Interface mutations in a nanobody designed against a Streptomyces PqqD family chaperone

The target, a PqqD family chaperone of lasso peptide biosynthesis, had the sequence: MPLSVSLAPDITSTRTPGGMILLNTRTGRYWQLNETGALILEHLLAGGSCTSAVAELRIRHPEAADRVEADTKALLSSLKSAKLVTS

The starting binder, a 121-residue nanobody numbered sequentially rather than by an antibody scheme, was: QVQLVESGGGLVQAGGSLRLSCAASGFTVSNYNMRWYRQAPGKEREWVAAIMGGTGSPYYADSVKGRFTISRDNAKNTVYLQMNSLKPEDTAVYYCNVIIRDSRGRPNEYWGQGTQVTVSA

Co-folded model of the target and the binder:
């Protein structure tokens, strides 16, 4: 079974017009994602892979296609490091 | 008690269509990310599609994009997978899936028993 990404305990997400807010309901800390980050995280929460999220972003943002893979991996690493997601 | 019951599978010729249903109880489907997975004999279970809680934004695996459509009927508390232009490689047991947090915030994963889809040449 492929490893899926989920929000960590006590983390909630709220979609906003230009992105997403992740909130730790225990501590009150929050993290803001822009629209690209929201799309990446939603794709992963949906059950998709990092590769599949990159493919989607390349279609949506062909002007940034060279950077999309690195940016996606960096975002996922940051979310894991901040303990906002588990896998 | 959380329960997921898939239905709508069957035998269909290549190029045909089927609509799968996932009837849910014990929670409100529109509040959760609802997912479809499939597993062919001898293969790992693979993600197919999802519909996000709240927004209802759909997401698809590359292999089914443009052929499959996920949707939900909140009044029936049911999620659907409309499968068009079916191919023999779509043959699998299809599973509905949801992750629901307990009172301590821990994610618990729930699966239905699955429904068999067989696509003949």
């Amino acid at each position: 079974m492929p490893l899926s990404v989920s929000l960590a305990p006590d983390i909630t997400s709220t979609r906003t017009p230009g992105g997403m807010i992740l909130l730790n309901t225990r501590t009150g800390r929050y993290w803001q994602l822009n629209e690209t980050g929201a799309l990446i995280l939603e794709h992963l929460l949906a059950g998709g892979s990092c590769t599949s999220a990159v493919a989607e972003l390349r279609i949506r943002h062909p002007e940034a296609a060279d950077r999309v893979e690195a940016d996606t991996k960096a975002l996922l690493s940051s979310l894991k490091s901040a303990k906002l997601v588990t896998s | 008690q959380v329960q997921l019951v898939e239905s709508g599978g069957g035998l269909v010729q290549a190029g045909g269509s089927l609509r799968l249903s996932c009837a849910a109880s014990g929670f409100t489907v529109s509040n959760y990310n609802m997912r479809w997975y499939r597993q062919a004999p001898g293969k790992e279970r693979e993600w197919v599609a999802a519909i996000m809680g709240g927004t209802g934004s759909p997401y698809y695996a590359d292999s089914v994009k443009g052929r499959f459509t996920i949707s939900r009927d909140n009044a029936k508390n049911t999620v659907y997978l409309q499968m068009n232009s079916l191919k023999p490689e779509d043959t699998a047991v299809y599973y509905c899936n949801v992750i629901i947090r307990d009172s301590r915030g821990r994610p618990n994963e729930y699966w239905g028993q699955g429904t068999q889809v067989t696509v003949s040449a």

The site comprised a helical face of the target bearing Glu42, His43, Leu45 and Ala46, the adjoining Gly47–Gly48 loop, and the N-terminal stretch from Met1 to Pro9. Binder residues Arg35, Trp47, Ala50, Met52 and Tyr59 surrounded target Ala46, while Arg101 in CDR3 reached the N-terminal stretch. All effects on binding were estimated from modeled structures, and none was tested experimentally. Every mutation was made in the binder, and each variant was compared with the parent sequence, meaning the best design up to that point.

The predicted interface of Ser57Arg+Glu109Gln was better than that of the parent sequence. Ser57 in CDR2 had made no stable contact, whereas arginine formed a salt bridge with target Glu42, despite lying near the positively charged target Arg15. Position 109 in CDR3 merely shifted from grazing target Ser4 to grazing Met1. The salt bridge was the more plausible source of the gain, although the mutations were not separated. Both were carried forward.

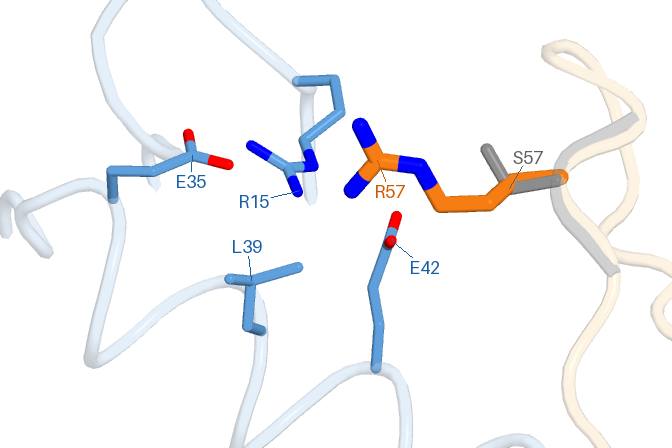
Ser57Arg near target Arg15, Glu35, Leu39 and Glu42, with the old side chain in gray, the new one in orange and target residues in blue. Only one of the repeated predictions is pictured each time, with dashes for its possible hydrogen bonds; the description keeps to bonds found in a majority of the models.

Against the target, Tyr59Lys+Arg101Trp was predicted to perform far worse than the parent sequence. Tyr59 in CDR2 had hydrogen-bonded to target Glu42 and packed against Glu42, His43 and Ala46. Arg101 had hydrogen-bonded to the backbone of target Leu7 and Ala8. No reliable binding orientation emerged, plausibly because lysine lacks a flat ring and tryptophan lacks arginine's multiple hydrogen-bond donors.

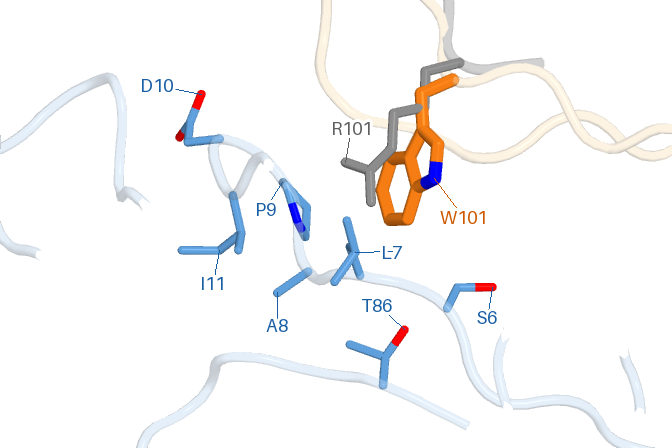
Arg101Trp, superposed on the parent pose, near target Ser6 to Ile11 and Thr86.

With Ala50Ser+Tyr59Arg, predicted affinity fell sharply. Ala50 in CDR2 had rested against target Ala46, a nonpolar contact that serine made more polar. Arginine at position 59 could in principle have paired with target Glu42, but the complex could not be modeled with confidence, suggesting that complementary charge was not enough.

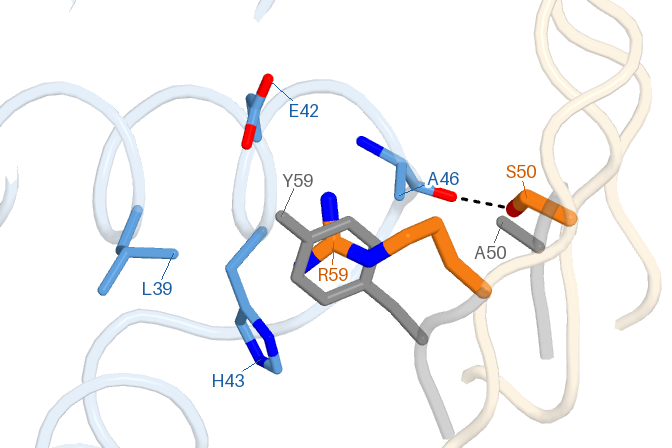
Tyr59Arg and Ala50Ser near target Leu39, Glu42, His43 and Ala46.

The interface computed for Arg35Phe+Ala50Phe was far poorer than the parent's. Arg35 in CDR1 had hydrogen-bonded to the backbone of target Leu45 and, like Ala50, touched target Ala46. Phenylalanine cannot donate that bond, and two rings may have crowded the space around Ala46. No dependable pose remained.

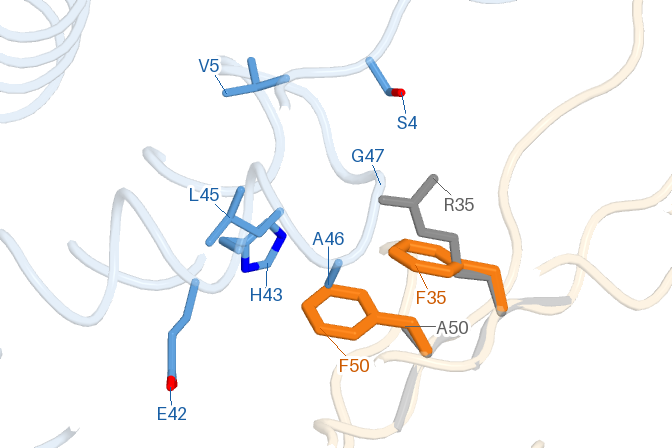
Arg35Phe and Ala50Phe, superposed on the parent pose, near target Ser4 and Leu45 to Gly47.

The Arg101Leu+Gly105Thr variant was expected to bind far less well than the parent sequence, and its placement was uncertain. Leucine offered no side-chain donor for the backbone of target Leu7 and Ala8. Gly105 had only brushed target Pro9, but threonine may also have restricted the shape of CDR3.

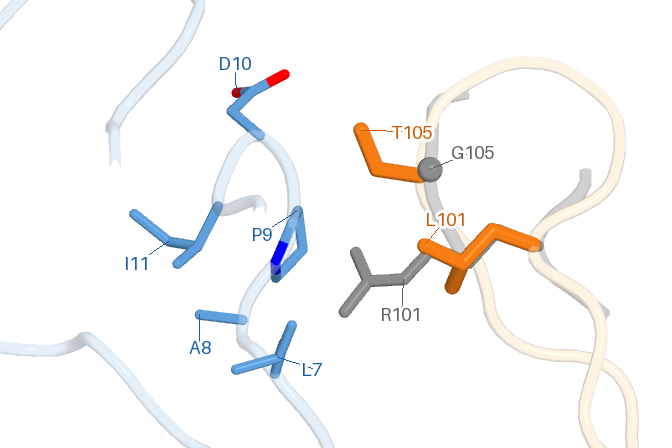
Arg101Leu and Gly105Thr, superposed on the parent pose, near target Leu7 to Ile11.

Predicted affinity was greatly diminished by Arg35Asn+Tyr59Leu, which yielded no trustworthy complex. Asparagine was probably too short to reach the backbone of target Leu45 as arginine had, while leucine kept hydrophobic bulk but lacked the hydroxyl that had engaged target Glu42.

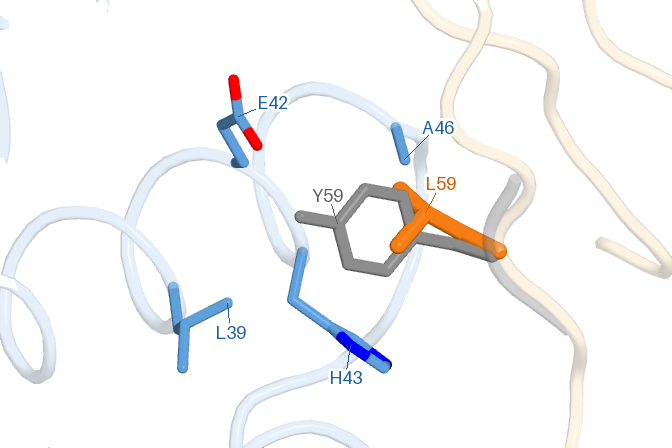
Tyr59Leu, superposed on the parent pose, near target Leu39, Glu42, His43 and Ala46.

For Tyr59Ser+Arg101Ser, the modeled interface was far worse than that of the parent sequence, with no well-defined pose. Serine can form hydrogen bonds, but it presumably lacked the reach to replace either Tyr59 at the target helix or Arg101 at the N-terminal stretch.

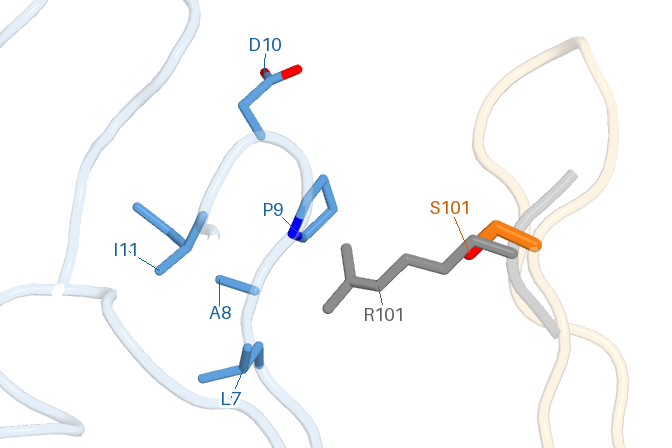
Arg101Ser, superposed on the parent pose, near target Leu7 to Ile11.

Arg35Tyr+Tyr59Gln was predicted to perform much worse than the parent sequence. It replaced the flexible cation beside target Leu45 with a rigid ring and removed the ring lying against target His43. The variant could not be docked convincingly, so the two effects were not distinguishable.

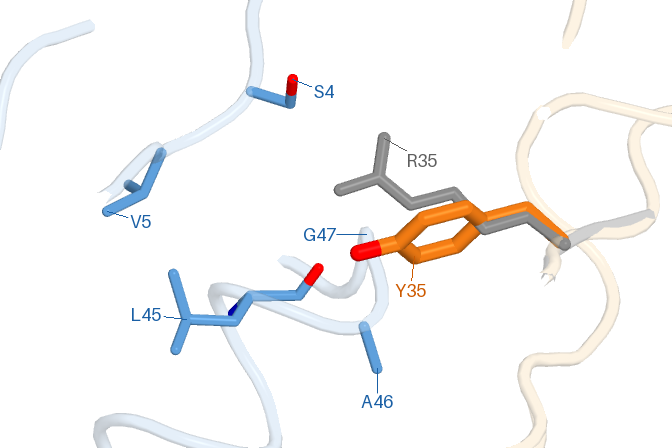
Arg35Tyr, superposed on the parent pose, near target Ser4, Val5 and Leu45 to Gly47.

Computed affinity dropped steeply with Ala50Lys+Tyr59Pro, and the orientation was unresolved. Lysine put a long, charged side chain where a methyl group had met target Ala46. Proline removed tyrosine's ring and hydroxyl and may have distorted the binder backbone.

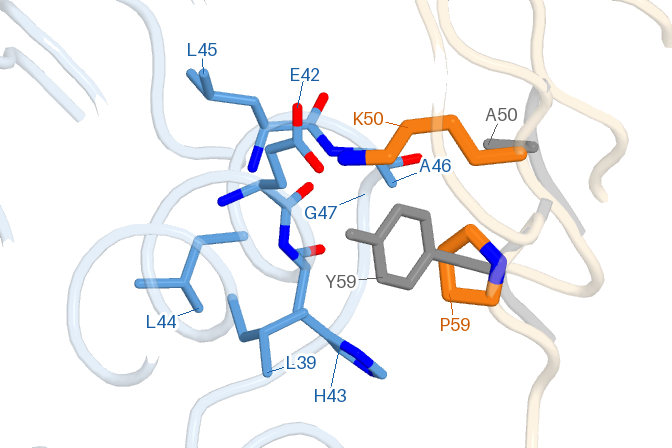
Tyr59Pro and Ala50Lys, superposed on the parent pose, near target Leu39 and Glu42 to Gly47.

The predicted interface of Ala50Gly+Arg101Leu was far inferior to the parent's. Glycine removed the methyl group facing target Ala46, and leucine removed the donors directed at target Leu7 and Ala8. Both variants containing Leu101 thus lacked a credible pose, which cast suspicion on that mutation without isolating it.

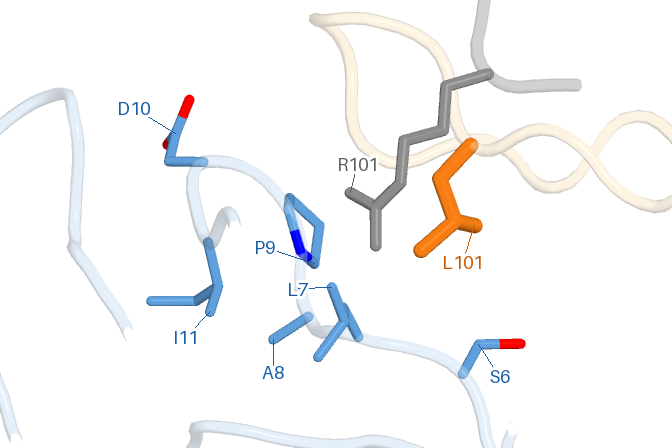
Arg101Leu, superposed on the parent pose, near target Ser6 to Ile11.

Against the target, Arg57Tyr+Arg101Lys was predicted to perform worse than the parent sequence. Tyr57 gave up the salt bridge to target Glu42 and hydrogen-bonded to target Arg60 instead. Lys101 still packed against target Leu7 and bonded to the backbone, now at Ala8 and Ile11. A long cation therefore appeared able to hold this loop, and the decline may have reflected the lost salt bridge, the shifted bonds or both.

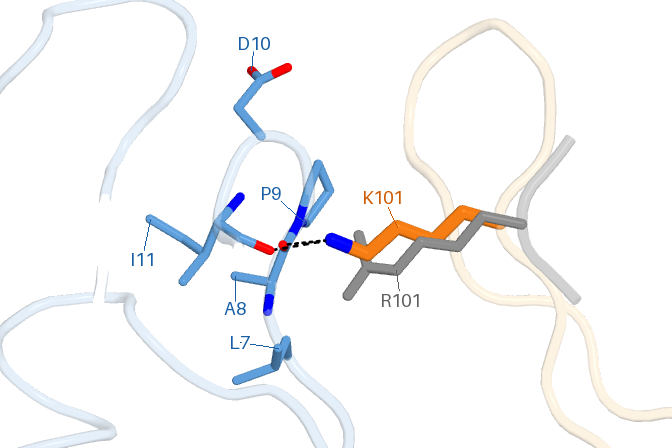
Arg101Lys near target Leu7 to Ile11.

With Arg57Lys+Ile99Leu, expected affinity was diminished. Lys57 kept the positive charge but lost the salt bridge to target Glu42 and lay near both target Arg15 and Arg60, suggesting repulsion without compensation. Position 99 in CDR3, which had grazed target Ser4 and Ser6, now grazed only Ser6. Binder Trp47 gained packing against target His43, while binder Met52 lost its contact with Glu42.

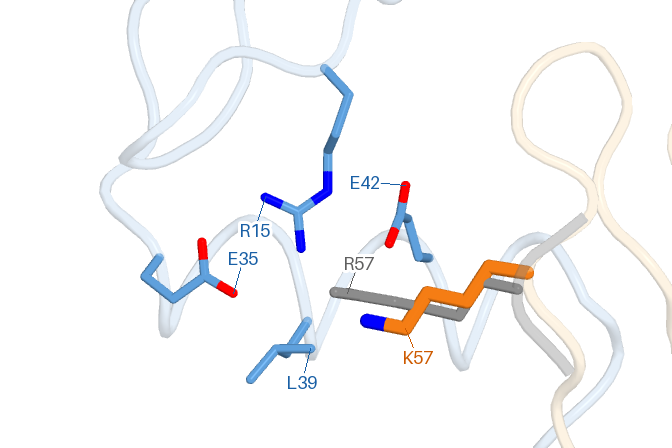
Arg57Lys near target Arg15, Glu35, Leu39 and Glu42.

The interface modeled for Asn33Tyr+Gly105Tyr was far worse than that of the parent sequence, and no reliable pose was found. Asn33 in CDR1 and Gly105 had made only glancing contact with target Leu45 and Pro9, respectively. Such slight contacts did not explain the result, although there may have been too little room for the rings.

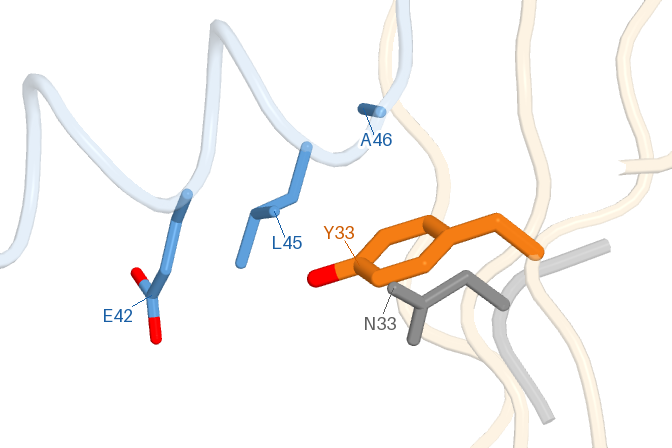
Asn33Tyr near target Glu42, Leu45 and Ala46.

The Ala50Gly+Pro107Ala variant was predicted to perform better than the parent sequence. Gly50 retained only marginal contact with target Ala46, and Ala107 in CDR3 grazed target Ser6, where proline had made no lasting contact. Elsewhere, binder Met52 gained packing against target Leu45. Binder Arg101 exchanged its packing on target Leu7 and its backbone bond to Ala8 for packing on Ala8 and Pro9. The benefit may thus have come from a resettling of neighboring residues. Both mutations were kept, and the tolerance of Gly50 further implicated Leu101 in the earlier pairing.

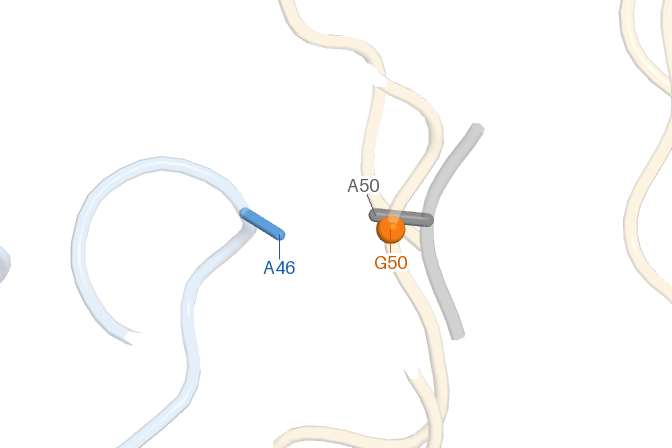
Ala50Gly beside target Ala46.

Predicted affinity improved over the parent sequence with Arg35Lys+Met52Leu. Lys35 traded the backbone bond to target Leu45 for a hydrogen bond to target Ser4 and still packed against Ala46 and Gly47, so the Leu45 bond was evidently dispensable. Leu52 in CDR2 preserved methionine's contacts with target Glu42, Leu45 and Ala46, perhaps at a lower cost in flexibility. A salt bridge that binder Arg57 had formed with target Glu35 was lost. Neither mutation could be credited alone, and both entered the parent sequence.

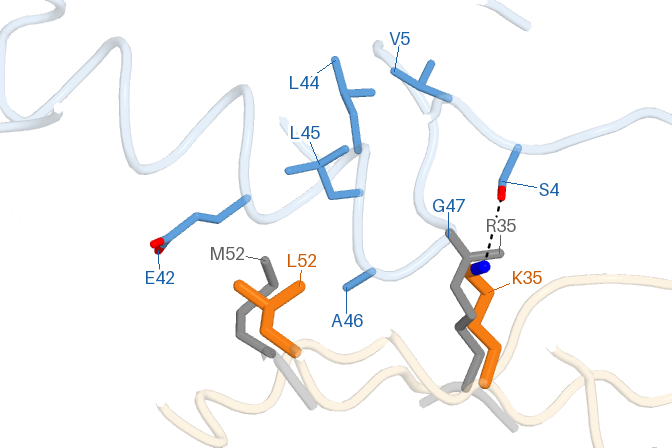
Arg35Lys and Met52Leu near target Ser4, Val5, Glu42 and Leu44 to Gly47.

The computed interface of Leu52Val+Tyr59Gln was worse than the parent's. The shorter valine still touched target Glu42 but no longer reached Leu45 or Ala46. Gln59 packed against target His43 and Ala46 and hydrogen-bonded to His43, but lost contact with Glu42. Glutamine could therefore occupy this position, although together the mutations covered less of the helix.

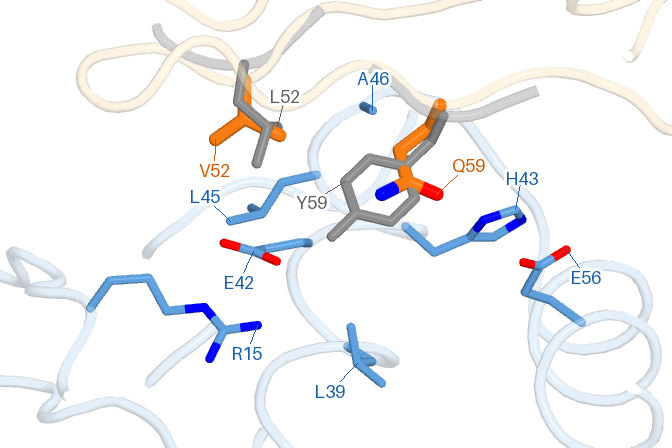
Tyr59Gln and Leu52Val near target Arg15, Glu42, His43, Leu45 and Ala46.

Against the target, Arg57Ser+Arg101Asn was predicted to perform far worse than the parent sequence, with no convincing orientation. Arg57 had bridged to target Glu42 and packed against Arg15. Arg101 had hydrogen-bonded to target Thr86 and the Leu7 backbone while packing against Ala8 and Pro9. Because the starting binder had docked with Ser57, the short Asn101 was the likelier cause, though the backgrounds differed.

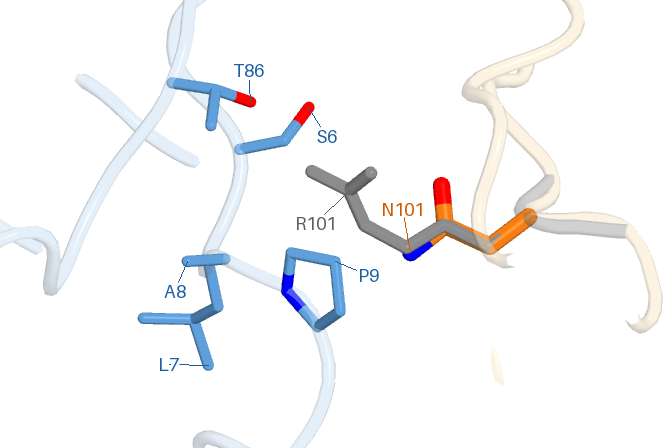
Arg101Asn, superposed on the parent pose, near target Ser6 to Pro9 and Thr86.

The best design overall carried Arg35Lys+Ala50Gly+Met52Leu+Ser57Arg+Pro107Ala+Glu109Gln. It was predicted to bind far better than the starting binder, through a confidently modeled interface, and had the sequence: QVQLVESGGGLVQAGGSLRLSCAASGFTVSNYNMKWYRQAPGKEREWVAGILGGTGRPYYADSVKGRFTISRDNAKNTVYLQMNSLKPEDTAVYYCNVIIRDSRGRANQYWGQGTQVTVSA

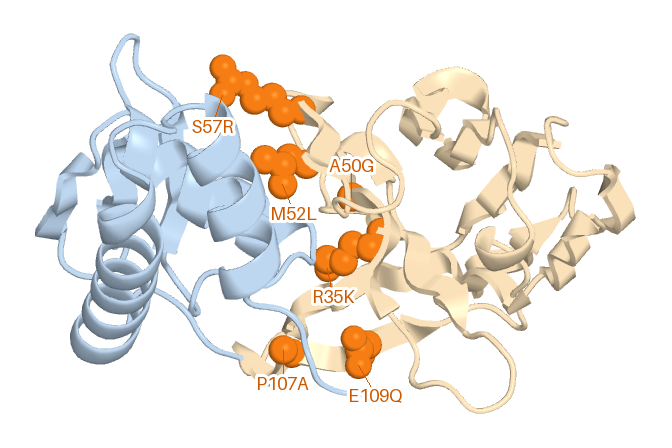
The final complex, with the target in pale blue, the binder in pale orange and the side chains that differ from the start as orange spheres.

Taken together, the predictions favored a binder that enclosed target Ala46 and engaged target Glu42 twice, through a salt bridge from Arg57 and a hydrogen bond from Tyr59. Around Ala46 they favored a long, flexible cation at position 35, glycine or alanine at 50, and a hydrophobic side chain with leucine's reach at 52. The unmutated framework residue Trp47 covered target His43 and Ala46 to Gly48. At the target's N-terminal stretch, binder position 101 appeared to need a long cationic hydrogen-bond donor, preferably arginine, while binder Tyr37, Arg45 and Trp111 packed against Met1 and Gln109 against Leu3. The predictions disfavored rings at positions 33, 35 and 105, bulk at 50, short or uncharged residues at 35 and 101, and replacement of Arg57 or Tyr59, although each of these preferences was inferred from paired mutations.